# An antibody Fv against an XRE family regulator, substitution by substitution

The starting design was an antibody Fv that sat across helices and adjoining loops of an XRE family transcriptional regulator from Bacillota, making contact through both VH and VL.

Target sequence: MYNNLEAEIARKKIKKPDIAEKIGRTYNTLNLKISGKYPFTYDEALIIHESFFPECDFKELFKKSDLKNVS

Starting design: VH: QVQLVQSGAEVKKPGASVKVSCKAFGYTFTKYDIHWVRQAPGQGLEWVGWIGGKTGITNYAQKFQGRVTMTRDTSISTAYMELSRLRSDDTAVYYCARSAIIGGKWDIWGQGTMVTVSS VL: DIQMTQSPSSVSASVGDRVTIACRASESIDDYLNWYQQRPGKAPQLLIYAASNLQSGVPSRFSGSGSGTDFTLTINSLQPEDFATYYCQQGFDRPKTFGGGTKLEIK

The two are predicted to dock like this:
């Protein structure tokens, strides 16, 4: 689960279909990636960061907050 | 002046391939993506696929998967669509259209390229 | 795939008339709906994007409304140059899909 990514999407009022369009994926596939069920490729993460969140720290934006405690 | 200029009409035999070009003028090519759409004579519009202008990542309609290849050359601001193993029902006008990152609007279209497939 | 149902398939109207064209999506597409005008032998031209935004250079007699699944293009005070085919198109999800078109003919 990419909680920081979800928070930034909501904060900036970015529409998820625009993100999916930019990385060339379906809306459902994007939601599965954001939830952590499917991985982002490195190129997908770079495109999202560069196109929508260039002001955010890349590592923090894509910090994975999984359902299990990160130990 | 912002425009997309496509290559000229093509006449092909069944089983051949065609490569259509779409050259961009008047804007930064890598800031926009390119959609390809076709229209058979007297018919509606059908999405063929998409290519990211900056990345070159592609996504094709399932109907064309395995027969279409989309490429681009950023040094000459040109997108290409190649369709192989042509059959008569591929006869159509093929359009390129640019789309912005945000808003999903396709504001500039090429003039179209007629591809005729006949024996 | 998101199916776009456009109605009517054709309409006959006179110069000065008000014409309304409907487009329905098989599932919600939010406001990701574009309207295009296509004259015979020409490429489609964008009229309306994001359901209701008028594209630059398009006359104000064109307007769009709707969100979710039901959308409308309205042409007020029809002009001779408006006799063309109109297409809706969803930009919400892949594959991108178009309505079947509405041919607007002079009466």
């Amino acid at each position: 689960m990419y909680n920081n990514l979800e928070a930034e999407i909501a904060r900036k009022k970015i529409k998820k279909p625009d993100i999916a369009e930019k990385i060339g994926r379906t809306y459902n596939t994007l939601n599965l990636k954001i939830s952590g069920k499917y991985p982002f490729t490195y190129d997908e993460a770079l495109i999202i960061h560069e196109s929508f969140f260039p002001e955010c720290d890349f590592k923090e934006l894509f910090k994975k907050s999984d359902l299990k405690n990160v130990s | 002046q912002v425009q997309l200029v496509q290559s000229g009409a093509e006449v092909k035999k069944p089983g051949a391939s065609v490569k259509v070009s779409c050259k961009a003028f008047g804007y930064t090519f890598t800031k926009y993506d390119i959609h390809w759409v076709r229209q058979a004579p007297g018919q509606g519009l059908e999405w063929v696929g998409w290519i990211g202008g900056k990345t070159g990542i592609t996504n094709y309609a399932q109907k064309f998967q395995g027969r279409v290849t989309m490429t681009r050359d950023t040094s000459i601001s040109t997108a290409y669509m190649e369709l192989s193993r042509l059959r008569s029902d591929d006869t159509a006008v093929y359009y390129c259209a640019r789309s912005a990152i945000i808003g999903g609007k396709w504001d500039i279209w090429g003039q179209g390229t007629m591809v005729t497939v006949s024996s | 795939d998101i199916q776009m149902t456009q109605s009517p398939s054709s309409v006959s109207a006179s110069v000065g008339d008000r014409v309304t064209i409907a487009c329905r999506a098989s599932e919600s597409i939010d406001d990701y709906l574009n309207w295009y005008q296509q004259r015979p032998g020409k490429a489609p031209q964008l009229l309306i994007y994001a359901a209701s935004n008028l594209q630059s250079g398009v006359p104000s007699r064109f307007s769009g409304s709707g969100s979710g699944t039901d959308f409308t293009l309205t042409i007020n005070s029809l002009q001779p140059e408006d006799f063309a085919t109109y297409y809706c198109q969803q930009g919400f999800d892949r594959p991108k899909t178009f309505g079947g078109g509405t041919k607007l003919e002079i009466k």

Numbering runs sequentially along each chain and follows no antibody scheme. No experiments stand behind these structures or binding outcomes; all are computed predictions.

Target E21 took a hydrogen bond from VH H35 and salt bridges from VL R94 and VL K96. Other salt bridges joined VH D33 to target K22, VH K54 to target E50, and VL D31 to target K15. VL Y32, F92 and D93 together covered target K15, P17, D18, T26 and Y27. VH W50 lay against target G24, VH T55 against target I47, and VH I101 against target K22 and F52.

## CDR-H3 and CDR-L3 along target P17 to Y27

With VH G103N in place, the binder was predicted to hold the target about as before. Glycine and asparagine alike only grazed target D18, so the added amide had apparently found no useful partner. The starting design remained the running best.

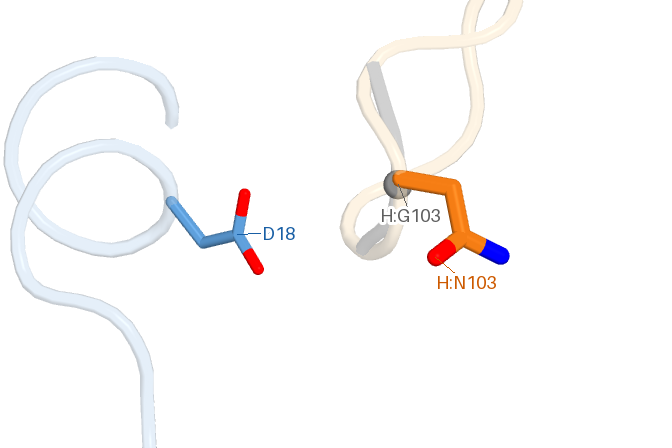
VH G103N beside target D18, with the old side chain in gray, the new one in orange and target residues in blue. The close-ups each come from a single predicted structure, whose polar contacts are dashed; the discussion ignores those that don't recur across predictions.

For the VL F92R variant, predicted affinity declined sharply. The phenylalanine had rested on target P17, a typical pairing of an aromatic face with a proline ring. With arginine, the complex could not be modelled confidently, so the loss of that nonpolar contact was only a plausible explanation. VL F92 stayed.

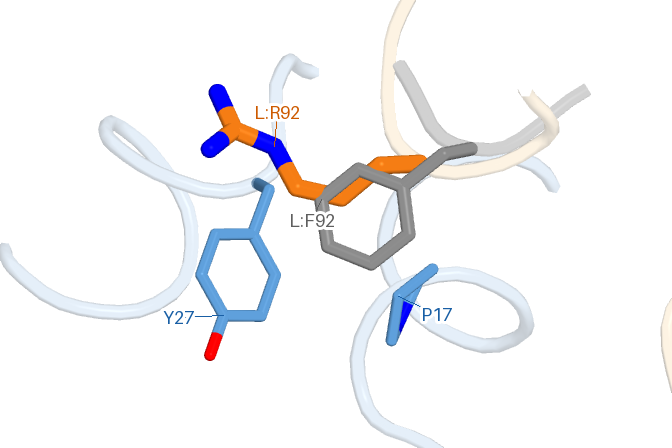
VL F92R with target P17 and Y27.

Binding after VH S99K was predicted to be reduced. Serine had scarcely reached target E21, whereas lysine lay against it and formed a salt bridge. However, VL R94 lost both its salt bridge and its backbone hydrogen bond to that glutamate, VH W50 shifted from target G24 to E21, and the negative VH D33 ended up near E21 as well. These disturbances seemed to outweigh the gains, which included a backbone hydrogen bond from VH G103 to target D18. The substitution was dropped.

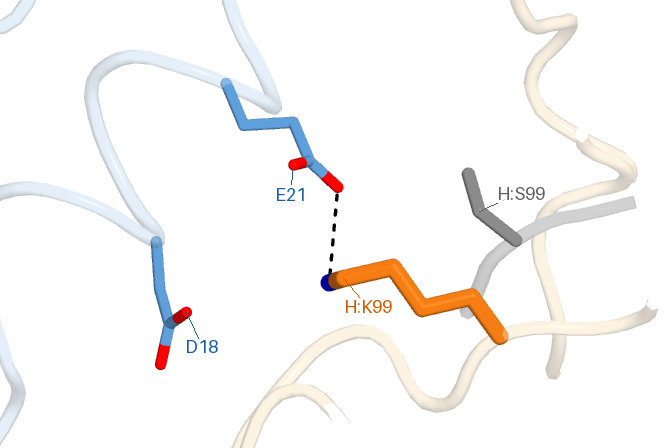
VH S99K with target D18 and E21.

The predicted outcome of VL D93F was a large loss of affinity. Aspartate had sat against target T26 and Y27 and hydrogen-bonded to the Y27 backbone. Phenylalanine is bulkier and its side chain cannot make that bond, which may have mattered, although there was no reliable structure to check. The running best was unchanged.

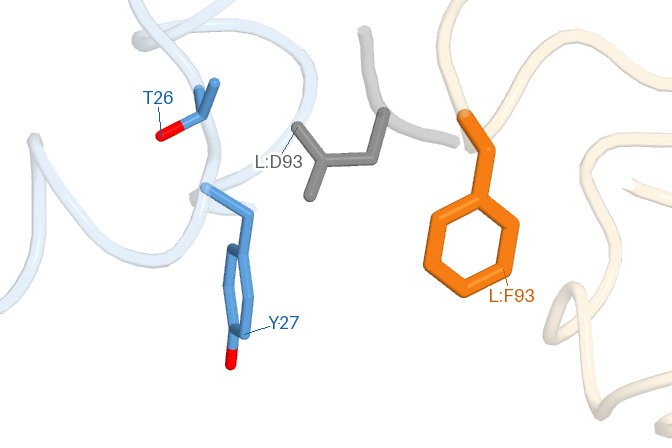
VL D93F with target T26 and Y27.

Together, VH I102K and VH G104S moved predicted binding upward. The isoleucine had brushed target D18 and F52, while the lysine brushed only D18. The glycine had made no consistent contact, while the serine just reached target E21. A positive charge and a hydroxyl may have suited this acidic stretch, but such faint contacts explained little, and neither substitution could be credited alone. The pair became part of the running best.

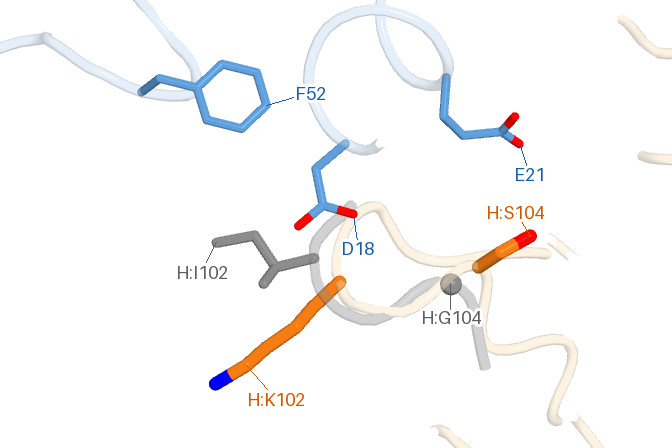
VH I102K and VH G104S with target D18, E21 and F52.

Once VH G103N was added to this new background, the binder was predicted to bind more tightly. Where glycine had only skimmed target D18, asparagine now hydrogen-bonded to target K15 and made a backbone hydrogen bond to D18. VH I101 also traded its contact with target K22 for one with S51. The same substitution had been neutral earlier, so its altered neighbours probably helped position the loop. It was carried forward.

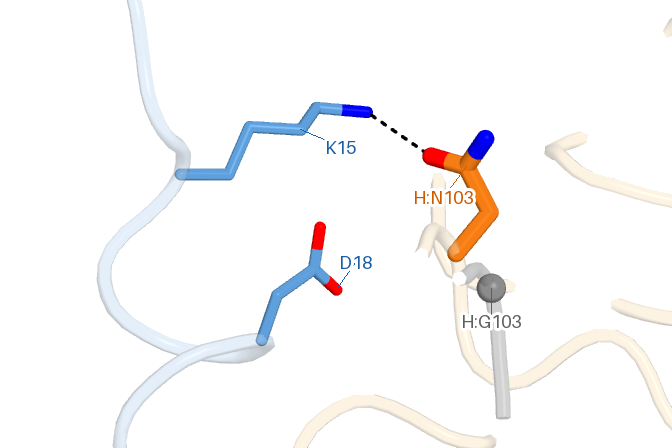
VH G103N with target K15 and D18.

## CDR-L3 between target E21 and R25

For the variant combining VL R94P and VL K96F, computed affinity fell steeply. Both salt bridges to target E21 disappeared, along with the arginine's hydrogen bond to the E21 backbone and its contact with target G24. Proline made no lasting contact, and phenylalanine lay against the glutamate without offsetting its charge. A new hydrogen bond from VH S104 to target E21 apparently could not compensate. The two effects could not be separated, and both substitutions were discarded.

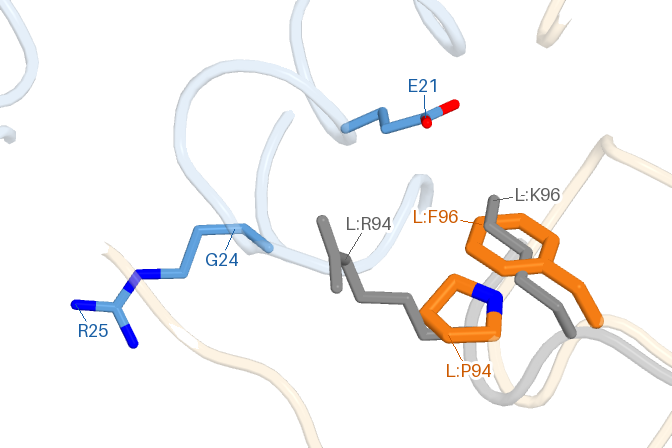
VL R94P and VL K96F with target E21, G24 and R25.

Modelled binding after VL R94L was greatly improved. Leucine gave up the arginine's polar bonds to target E21 and settled against target G24 and R25. VH gained contacts too: K31 made a backbone hydrogen bond to target K22, D33 pressed against that same lysine, and W50 reached target I23. With VL K96 still paired to the glutamate, a compact hydrophobic side chain probably fitted the target loop better and let VH seat more closely. This variant became the running best.

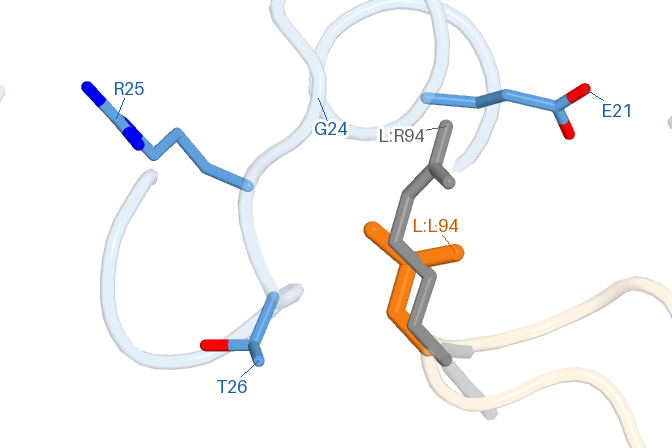
VL R94L with target E21, G24, R25 and T26.

For VL G91K, the prediction was a large loss of affinity. Like the glycine, the lysine made only glancing contact with target E21. VH K54 gained packing against target E50 and VL K96 against target E21, so the contacts did not explain the loss. The loop may have needed glycine's small size or backbone freedom, and glycine was retained.

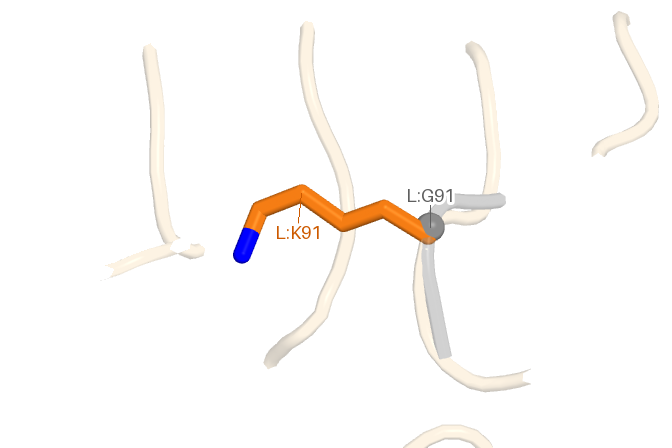
Close-up of VL G91K, with no target residue near enough to be drawn.

## CDR-H1 and CDR-L1 at target K22 and K15

VH D33Q sent predicted binding sharply downward. Aspartate had packed against target K22 and formed a salt bridge with it, while the longer, neutral glutamine merely brushed target E21. VH W50 lost target I23, VH K54 lost target I47, and VH N59 lost a hydrogen bond to the target G24 backbone. New contacts of VH W50 with target E21 and VH I101 with target K22 did not make up for this. The charge pair probably anchored this side of the interface, and VH D33 was kept.

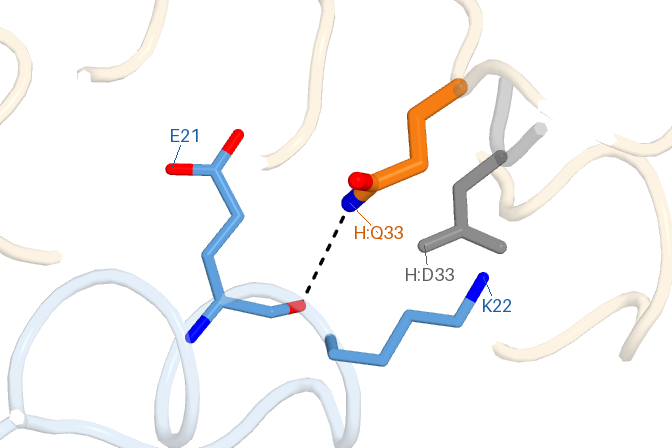
VH D33Q with target E21 and K22.

With VL Y32N, the binder was expected to hold the target more loosely. Tyrosine had spread over target K15, P17 and D18 and hydrogen-bonded to D18, whereas asparagine offered only a hydrogen bond to K15. The VH contacts with target K22 and I23 that had arrived with VL R94L also vanished. A small amide apparently could not replace the ring's broad surface, so the tyrosine stayed.

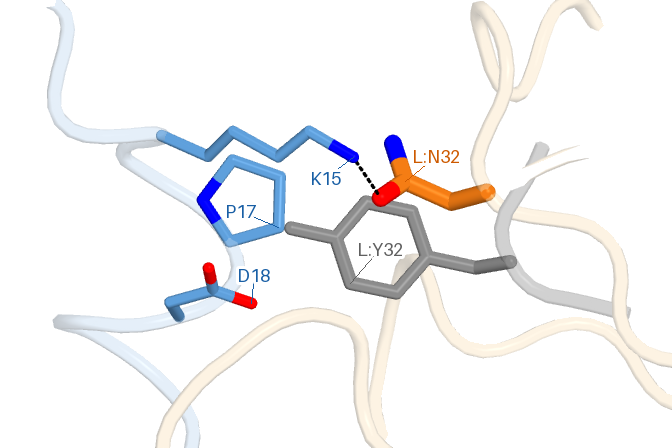
VL Y32N with target K15, P17 and D18.

For the VH K31R variant, predicted affinity held roughly steady. Both residues made a backbone hydrogen bond to target K22, which presumably depended little on which basic side chain was attached. The running best kept its lysine.

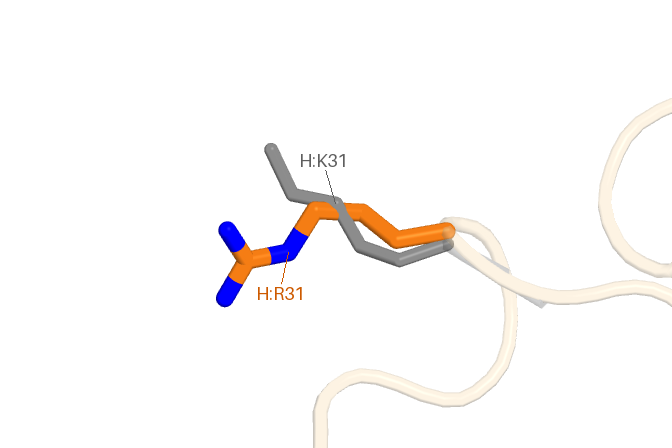
Close-up of VH K31R, with no target residue within drawing range.

## The CDR3 loops at target E21 and its surroundings

Binding after VL L94K was computed to be weaker. Leucine had lain against target G24 and R25; lysine hydrogen-bonded to the G24 backbone and stretched along R25 and T26. VH W50 gained target E21 and VH N59 gained packing against target G24, but the VH contacts with target K22 and I23 that had accompanied leucine were lost. This supported the idea that leucine seated the Fv better than a long, charged residue did, and it was retained.

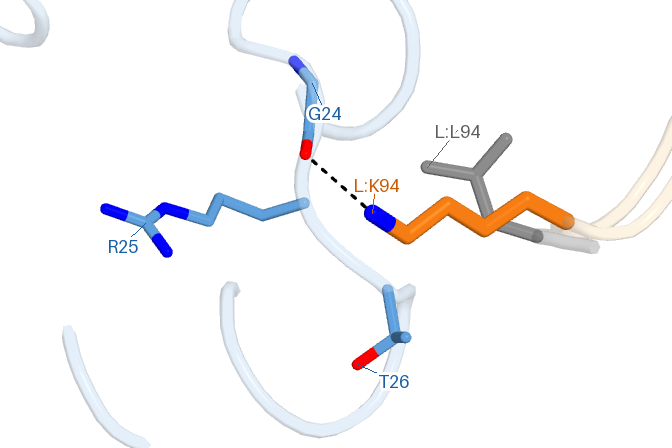
VL L94K with target G24, R25 and T26.

The predicted result of VH W106R was a loss of affinity. Tryptophan had only grazed target E21, arginine made no consistent contact, and VL K96 gained packing against the glutamate. These small changes did not account for the result, though the tryptophan may have supported CDR-H3 or the pairing of VH with VL. The substitution was not kept.

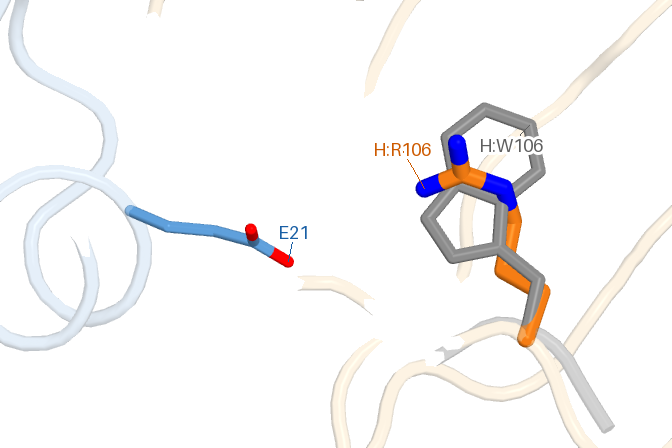
VH W106R with target E21.

VL F92P together with VL D93R moved predicted binding far downward. Phenylalanine had covered target P17 and Y27, and aspartate had contacted target T26 and Y27 and bonded to the Y27 backbone. No dependable arrangement emerged for the variant, so its contacts were unknown. The loss could not be assigned to either substitution, but it agreed with the earlier results at both positions. Neither was carried forward.

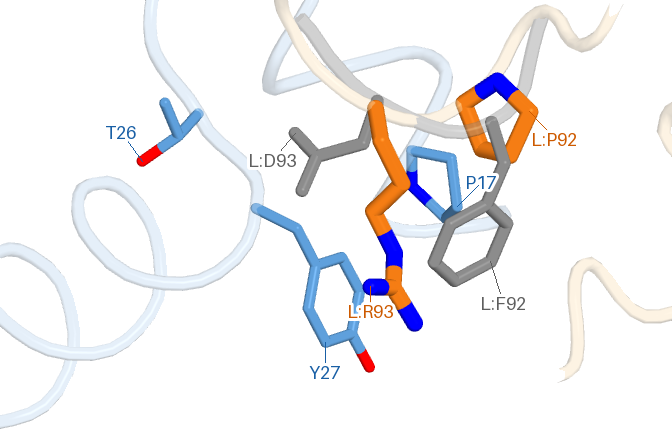
VL F92P and VL D93R laid onto the earlier design's pose, with target P17, T26 and Y27.

## The interface as a whole

The overall best design carried VH I102K, G103N and G104S with VL R94L. It was predicted to bind far better than the start, and its interface was modelled with confidence.

Final design: VH: QVQLVQSGAEVKKPGASVKVSCKAFGYTFTKYDIHWVRQAPGQGLEWVGWIGGKTGITNYAQKFQGRVTMTRDTSISTAYMELSRLRSDDTAVYYCARSAIKNSKWDIWGQGTMVTVSS VL: DIQMTQSPSSVSASVGDRVTIACRASESIDDYLNWYQQRPGKAPQLLIYAASNLQSGVPSRFSGSGSGTDFTLTINSLQPEDFATYYCQQGFDLPKTFGGGTKLEIK

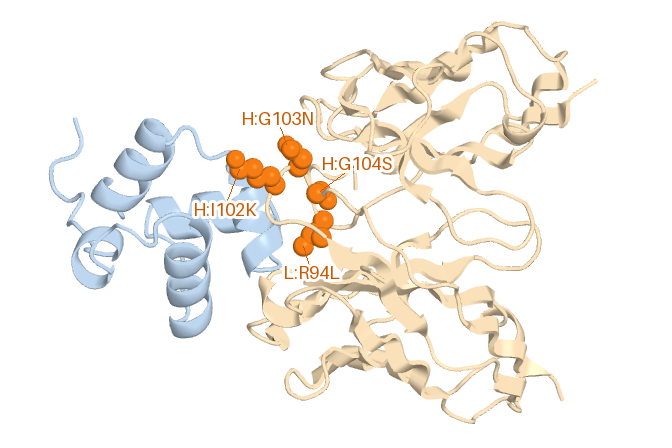
The whole final complex, with the target in pale blue, the binder in pale orange and the side chains that differ from the start as orange spheres.

The predictions favored a binder that met the target's charged helix with well-placed polar partners. That meant aspartate at VH 33 for target K22 and, in the best design, VL K96 with VH H35, S99 and S104 around target E21, although VL K96 was never changed alone. Asparagine at VH 103 helped at target K15 and D18 once VH K102 and S104 flanked it.

Around that polar centre, the predictions favored aromatic rings at VL 32 and 92 over target P17, aspartate at VL 93 for the target Y27 backbone, and leucine at VL 94 against target G24 and R25. They argued against giving up those rings, neutralizing VH D33, or placing long basic residues at VH 99, VH 106, VL 91 or VL 94 simply because a target glutamate lay nearby.